Interviewer: The target is the 16S rRNA processing protein RimM from Clostridia: MEKINVMRTIVVKQVVTENFQKKAAIEVQEALKKVETDMENFDKQTRKTITELTLKGHPQINQIKQQIDTEKEKLTSYKQQLLERLKIISKLNLNEEITQGTVDGPMEIKVGDNFDGLNRVEIVLKDGVVMEIRS

The starting antibody Fv, numbered sequentially along each chain, is: VH: EVQLVESGGGLVQPGGSLRLSCAASGFYLYIYYMHWVRQSPGKGLEWVARINPSDGTTRYADSVKGRFTISADTSKNTAYLQMNSLRAEDTAIYYCSRSLNSFSNYFEYWGQGTLVTVSS VL: DIQMTQSPILLSASVGDRVTITCRASQDVGISLAWYQQRTNGSPRLLIYSAFILASGVPSRFSGSRSGTDFTLTISSLQPEDIADYYCQQGYSGPLTFGAGTKVEIK

Modelled complex:
């Protein structure tokens, strides 16, 4: 047997384009809108819970209020990190390459091949189109 | 410090019942969703159920609907999973965890898990 | 239900290598994607939530990225303690679903 088929991992890279930046920014803006909805829903739920527990004289109401404030701080910090993500996206350099992920594909290995080079295959995408296959 | 401790697992015959407990410390259940997630060699990690302890609303995976009941006792700071009509495919390690709301469903804290084995 | 497809199933790499694990969602999940590490006999440990954000106490060699429905976990320089199974999980809608896992080992 002078050759065999195996599976290999192929790195997929994405070229930064204006279209890519616009799509990435829209996705983060949609996440920010979701976080604002989450914060509103959390506020409504917790106010209702606090009102009910206060009317019942719950002995640990102040500790539960403190826990709510801690979680509100976490949601605020999360929102700030999404805002920072928007800044990072806006400052990406056009035509730089970023790693998008990997795909697996079959590969023929035959006697005489350079084994180290077999794992260095990359696919470069630009706006959904394969622009380059590097090895 | 946030801690979750599962208990109540064991060996049970098909058609049998078990009740799992998830004892929480370092936080009060009132503002979190409580979840059960199980892990088996055949199906990997599988979400099972959640409860909102503040209003008692629940959700279940289709695979357990009608057989399992999630509940919470805020006075004991404990969540429960009542498992009835157990089947071989319910064999798994059962973990509990929490999430803040229905939109931010990730699990920062996991207990050690409790093993449920359903075998004749 | 939203299906999460992980790739590769098994990853064998050397200490110091850059390691990349991919997770593809069957439909849009926004950024509601988490990554977990599970060592032998251990419980899952949250590494990344919201696709990009490192959980508390997670080393900076871990990072996450997103392109549409494709999500990536990267370990910039693999360490011996990173030998584990890795799972993605969508938290967007319906029953929460996990990827089948990626086993990372040292060759």
């Amino acid at each position: 047997m002078e050759k065999i088929n195996v599976m290999r991992t192929i790195v997929v890279k994405q070229v930064v384009t204006e279209n890519f930046q616009k799509k990435a920014a829209i996705e983060v803006q949609e996440a920010l809108k979701k976080v604002e909805t989450d914060m509103e829903n959390f506020d409504k739920q917790t106010r209702k819970t606090i009102t009910e527990l206060t009317l019942k004289g719950h002995p640990q109401i102040n500790q539960i209020k403190q826990q709510i404030d801690t979680e509100k701080e976490k949601l605020t910090s999360y929102k700030q990190q999404l805002l920072e993500r928007l800044k990072i996206i806006s400052k990406l350099n056009l035509n730089e390459e970023i790693t998008q992920g990997t795909v697996d594909g079959p590969m023929e290995i035959k006697v005489g091949d350079n084994f180290d080079g077999l794992n260095r295959v990359e696919i470069v995408l630009k706006d959904g189109v394969v622009m380059e296959i590097r090895s | 410090e946030v801690q979750l401790v599962e208990s109540g697992g064991g060996l049970v015959q098909p058609g049998g019942s078990l009740r799992l407990s998830c004892a929480a410390s370092g936080f009060y259940l009132y503002i979190y969703y409580m979840h059960w997630v199980r892990q088996s060699p055949g199906k990997g990690l599988e979400w099972v159920a959640r409860i909102n302890p503040s209003d008692g609303t629940t959700r279940y995976a289709d695979s357990v609907k009608g057989r399992f009941t999630i509940s919470a006792d805020t006075s004991k700071n404990t969540a429960y999973l009542q498992m009835n009509s157990l089947r071989a495919e319910d064999t798994a390690i059962y973990y509990c965890s929490r999430s803040l709301n229905s939109f931010s469903n990730y699990f920062e804290y996991w207990g050690q898990g409790t093993l449920v084995t359903v075998s004749s | 239900d939203i299906q999460m497809t992980q790739s590769p199933i098994l990853l064998s790499a050397s200490v110091g290598d850059r390691v990349t694990i991919t997770c593809r969602a069957s439909q849009d999940v926004g950024i509601s994607l988490a990554w977990y590490q599970q060592r032998t006999n251990g419980s899952p440990r949250l590494l990344i939530y919201s696709a990009f954000i490192l959980a508390s106490g997670v080393p900076s060699r871990f990072s996450g990225s997103r392109s549409g429905t494709d999500f990536t976990l990267t370990i910039s320089s693999l360490q011996p303690e990173d030998i584990a199974d890795y799972y993605c999980q969508q938290g967007y809608s319906g029953p929460l679903t996990f990827g089948a896992g990626t086993k990372v080992e040292i060759k």

Designer: Every structure and effect on binding described here is computed, not measured.

Interviewer: The first design is VH Y33->R, at a tyrosine with no steady target contact. What happens?

Designer: The predicted effect is negative, so the starting design remains our template. Arginine finds no steady partner either, while VH Y28, Y30 and I31 lose contacts, suggesting that it disturbs the loop.

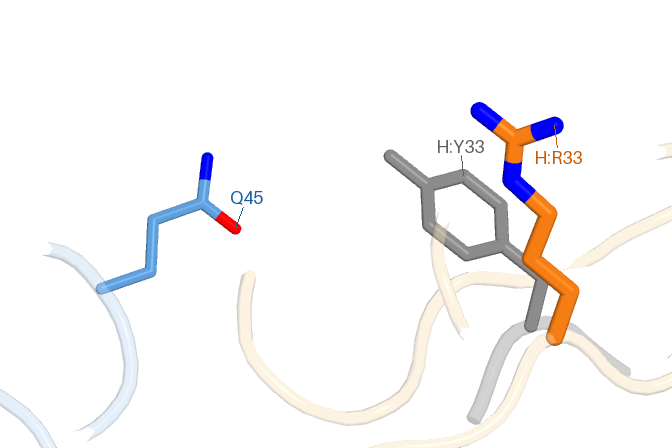
VH Y33->R is shown near target Q45, with the old side chain gray, the new one orange and the target blue. Throughout, dashed lines are the polar contacts of just the one model drawn; only those that persist from model to model count as bonds in the text.

Interviewer: What about VH I31->V / VL S50->H? The isoleucine rests against target F42, Q67 and I68, and the serine hydrogen-bonds to target Y78.

Designer: The pair is computed to be unfavorable. No reliable binding arrangement emerges, so contacts cannot tell us which mutation is responsible.

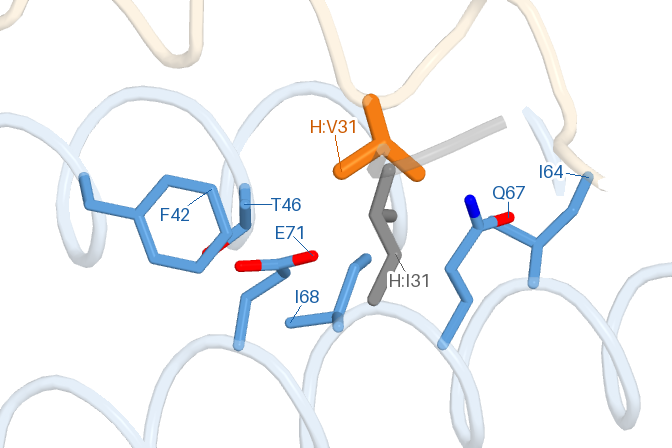
VH I31->V is shown with target F42, Q67 and I68.

Interviewer: And VH Y28->W / VH R98->Y? The tyrosine touches target Q60, Q63, I64 and Q67. The arginine forms a salt bridge with target E71, near the like-charged K74.

Designer: The predicted effect is strongly negative, and the pose is uncertain. Losing the salt bridge could be costly, but the bulkier tryptophan may contribute too.

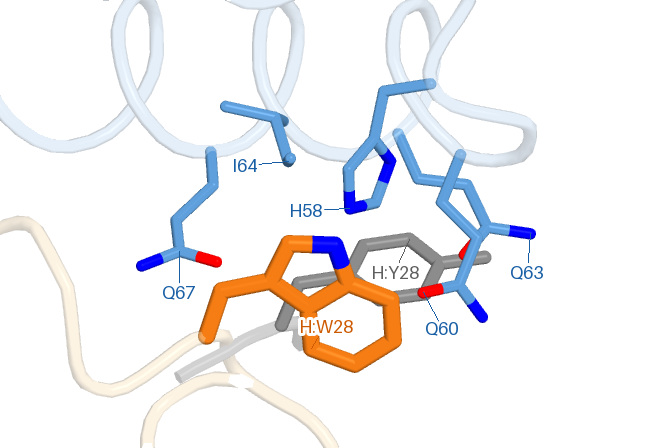
VH Y28->W is shown with target Q60, Q63, I64 and Q67.

Interviewer: VH L100, in CDR-H3, sits against target F42, E71 and L75. How does L100->Y fare?

Designer: It is computed to be highly unfavorable, with no dependable pose. Perhaps this largely hydrophobic patch cannot accommodate a rigid ring with a polar tip.

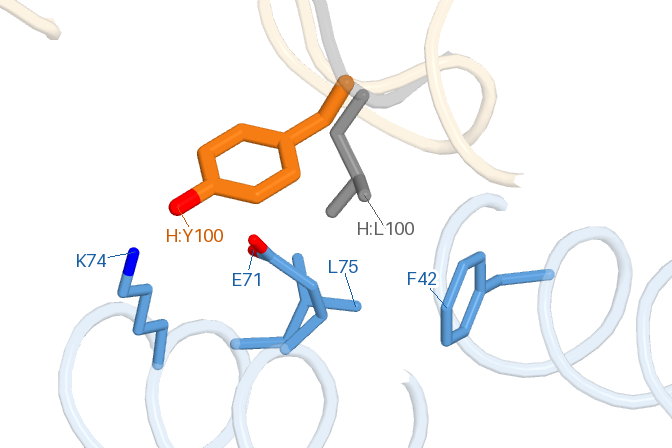
VH L100->Y is laid onto the template's pose beside target F42, E71 and L75.

Interviewer: VH I31->V / VH L100->W changes residues that both touch target F42. What follows?

Designer: A strongly negative predicted effect, again without a trustworthy structure. Crowding by tryptophan would fit the tyrosine result, though the valine's share is unknown.

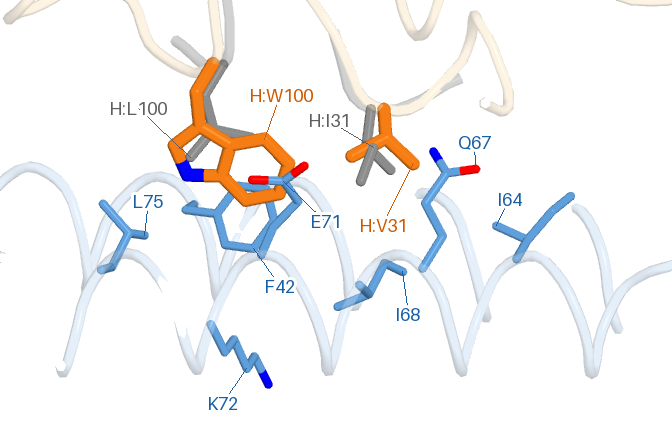
VH I31->V / VH L100->W is laid onto the template's pose near target F42, I68, E71 and L75.

Interviewer: What does VH L100->M do at that leucine's patch?

Designer: The predicted effect is neutral. Methionine keeps target F42 and E71, though not L75. A flexible, nonaromatic chain seems to fit here.

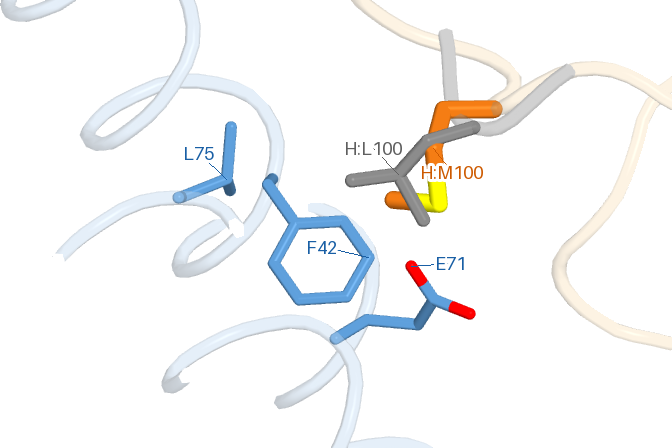
VH L100->M is shown with target F42, E71 and L75.

Interviewer: VH F103 touches target D38, and its backbone hydrogen-bonds to target K34. What about F103->I?

Designer: Predicted binding hardly changes. Isoleucine still meets D38 but loses the backbone bond, so neither that bond nor the ring appears essential.

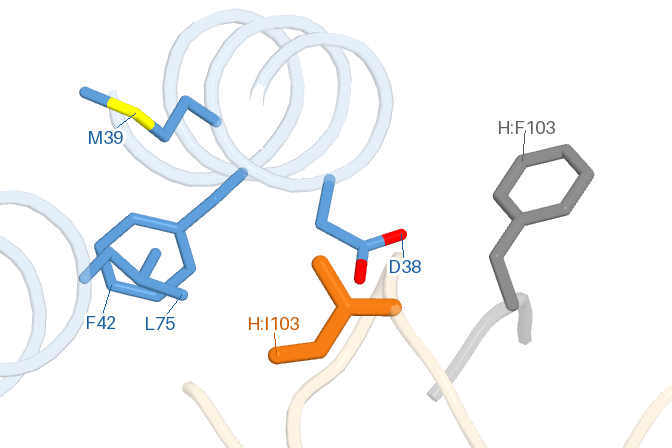
VH F103->I is shown near target D38, F42 and L75, with the old binder laid onto the new pose.

Interviewer: And VH Y33->F, back at the tyrosine without a steady partner?

Designer: It is computed to be neutral, leaving the starting template in place. Phenylalanine makes no steady contact either. Given the arginine result, the ring may support the loop while the hydroxyl is dispensable.

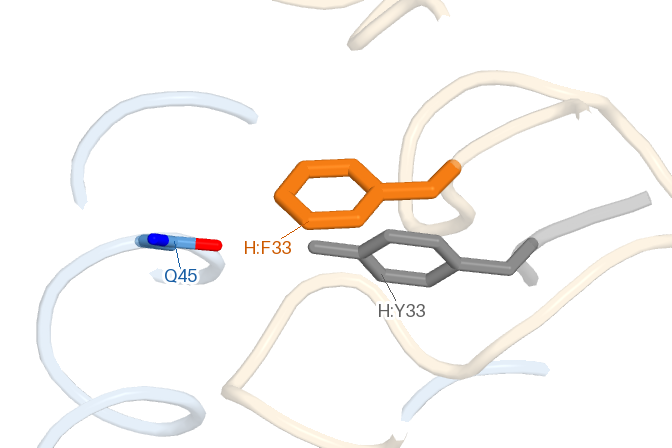
VH Y33->F is shown near target Q45.

Interviewer: Next is VH N101->L / VL F52->Y. The asparagine has no steady contact, and the phenylalanine lies against target R85.

Designer: The predicted effect is positive, and both mutations enter the template. VL Y52 touches target V28 and L82 as well as R85. VH L101 grazes target F42 and Q45, and VH S102 now meets target N41. Broader packing probably helps, but neither mutation can be credited alone.

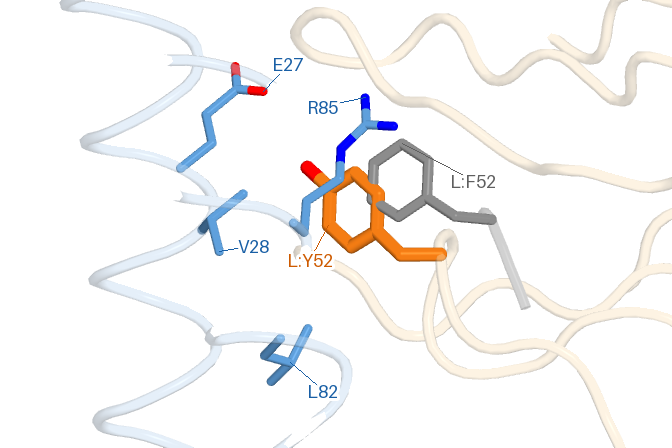
VL F52->Y is shown with target E27, V28, L82 and R85.

Interviewer: With that leucine only brushing target F42 and Q45, what does VH L101->I do?

Designer: The computed effect is neutral, so leucine stays. Isoleucine sits more firmly against both residues, but that brings no evident benefit.

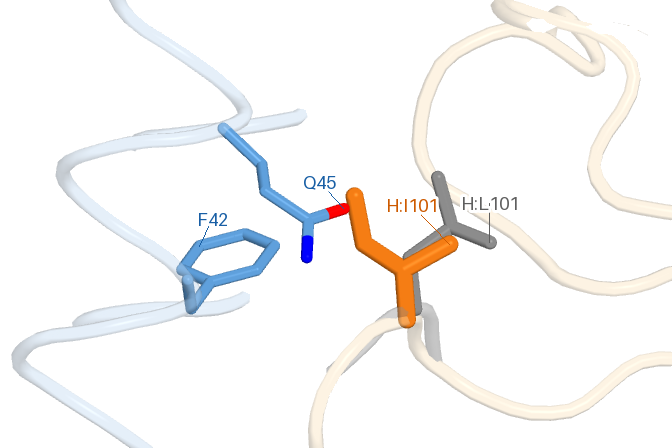
VH L101->I is shown with target F42 and Q45.

Interviewer: Consider VH Y28->G / VH F103->M. In this template, the tyrosine hydrogen-bonds to target Q60 and lies against Q60 and I64. The phenylalanine touches target D38, L75 and Y78.

Designer: Together they are computed to be very unfavorable. Methionine preserves the phenylalanine's contacts, whereas glycine keeps only the backbone bond to target Q67. VH Y32 also loses target Q67, and VH L100 loses target L75. Removing the tyrosine ring is the likelier cause, though it isn't isolated.

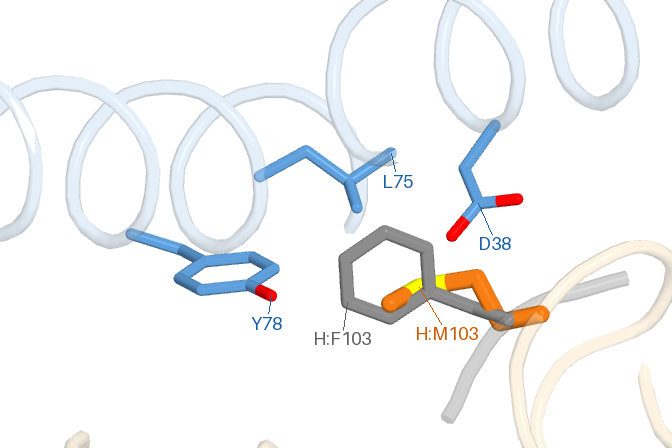
VH F103->M is shown with target D38, L75 and Y78.

Interviewer: VH Y32 touches target Q67 and E71, hydrogen-bonding to the latter. What about Y32->H?

Designer: That has a negative predicted effect. Histidine still touches E71 but loses the hydrogen bond and Q67, and VH L100 comes away from its patch. The tyrosine's longer reach may help seat both loops.

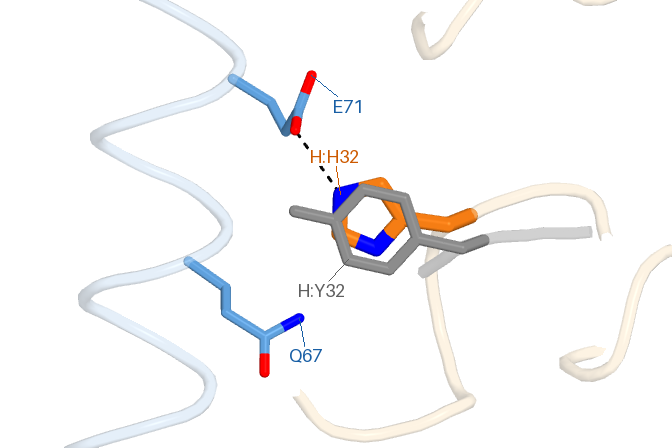
VH Y32->H is shown with target Q67 and E71.

Interviewer: VL S50->M replaces the serine that touches and hydrogen-bonds to target Y78. What is the result?

Designer: Essentially no predicted change, so serine stays. Methionine rests against Y78 without the bond, and its nonpolar surface may compensate.

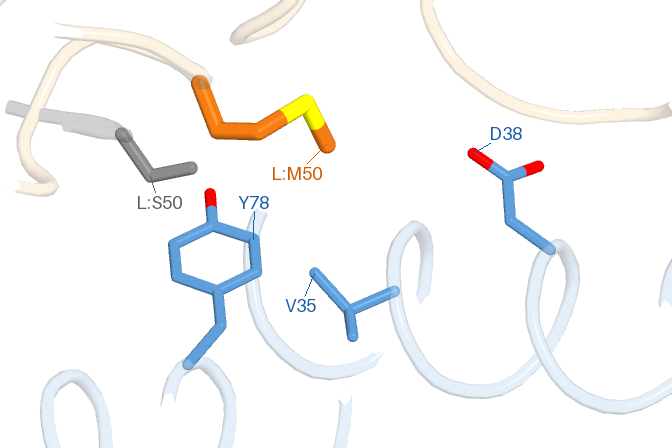
VL S50->M is shown with target V35, D38 and Y78.

Interviewer: VL I31, in CDR-L1, contacts target A31. How does I31->V fare?

Designer: It is computed to be favorable and joins the template. Valine touches target E30 as well as A31. Being smaller, it may let the loop settle closer to the helix.

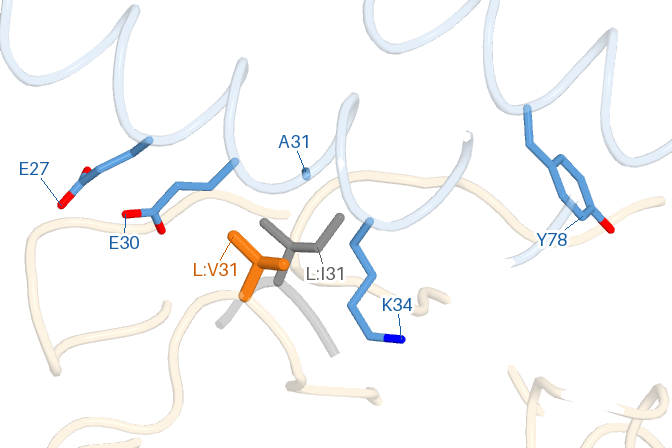
VL I31->V is shown with target E30, A31 and K34.

Interviewer: What about VH Y28->F / VH L101->Y? The tyrosine's side chain now hydrogen-bonds to target Q60 and Q63, and the leucine touches target Q45.

Designer: The predicted effect is neutral, and neither is kept. VH F28 loses those bonds but lies along target Q60, Q63, I64 and Q67. VH Y101 hydrogen-bonds to target D38 and touches L75, while VH L100 trades its patch for target Y78. Gains and losses may cancel.

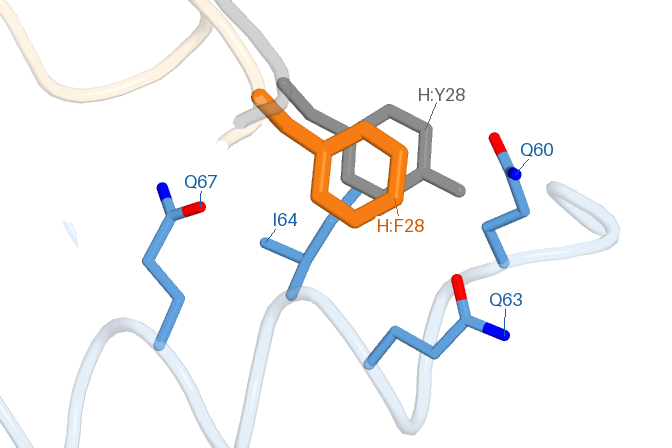
VH Y28->F is shown with target Q60, Q63, I64 and Q67.

Interviewer: VL Y49, in the framework, leans on target Y78. What does Y49->N do?

Designer: Its predicted effect is positive, so it is carried forward. Asparagine only grazes Y78, and the CDR-H3 contacts shift: VH S102 touches target D38, VH S104 hydrogen-bonds to it, and VH F103 leaves target D38 and L75 for N41. Removing the ring may give that loop room to rearrange.

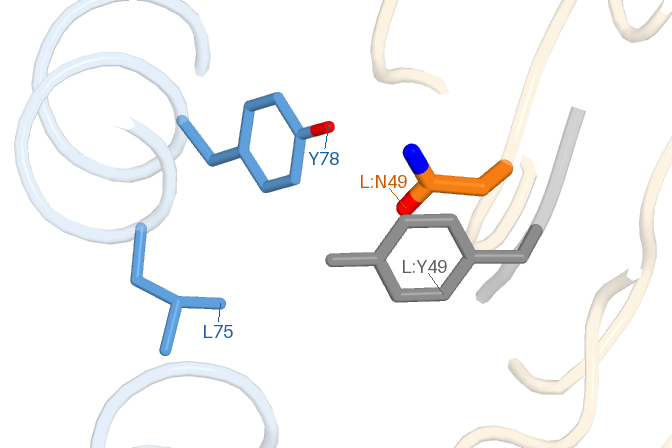
VL Y49->N is shown with target L75 and Y78.

Interviewer: Which design is best overall?

Designer: The one carrying VH N101->L / VL I31->V / VL Y49->N / VL F52->Y. Its modelled interface is confident and far more favorable than the starting one: VH: EVQLVESGGGLVQPGGSLRLSCAASGFYLYIYYMHWVRQSPGKGLEWVARINPSDGTTRYADSVKGRFTISADTSKNTAYLQMNSLRAEDTAIYYCSRSLLSFSNYFEYWGQGTLVTVSS VL: DIQMTQSPILLSASVGDRVTITCRASQDVGVSLAWYQQRTNGSPRLLINSAYILASGVPSRFSGSRSGTDFTLTISSLQPEDIADYYCQQGYSGPLTFGAGTKVEIK

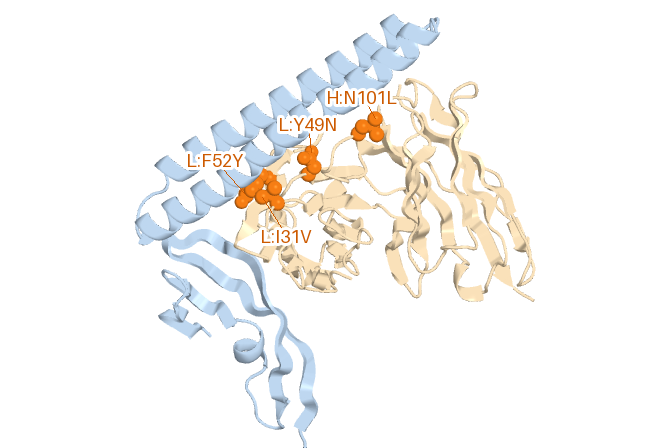
The final complex shows the target in pale blue, the binder in pale orange and the mutated side chains as orange spheres.

Interviewer: So what does this target want from a binder?

Designer: Along the target's helices, the predictions favor an aromatic ring at VH 28 against Q60 and I64, and leucine or methionine at VH 100 against F42. They also favor keeping target E71 paired with VH Y32 and, less certainly, VH R98. Leucine or isoleucine at VH 101 does well in combination with VL Y52, which covers target V28, L82 and R85. Smaller side chains are preferred at VL 31 and 49, namely valine and asparagine, while VH 103 and VL 50 tolerate some nonpolar replacements.

The predictions argue against arginine at VH 33, histidine at VH 32, large aromatics at VH 100 and, probably, stripping the side chain from VH 28.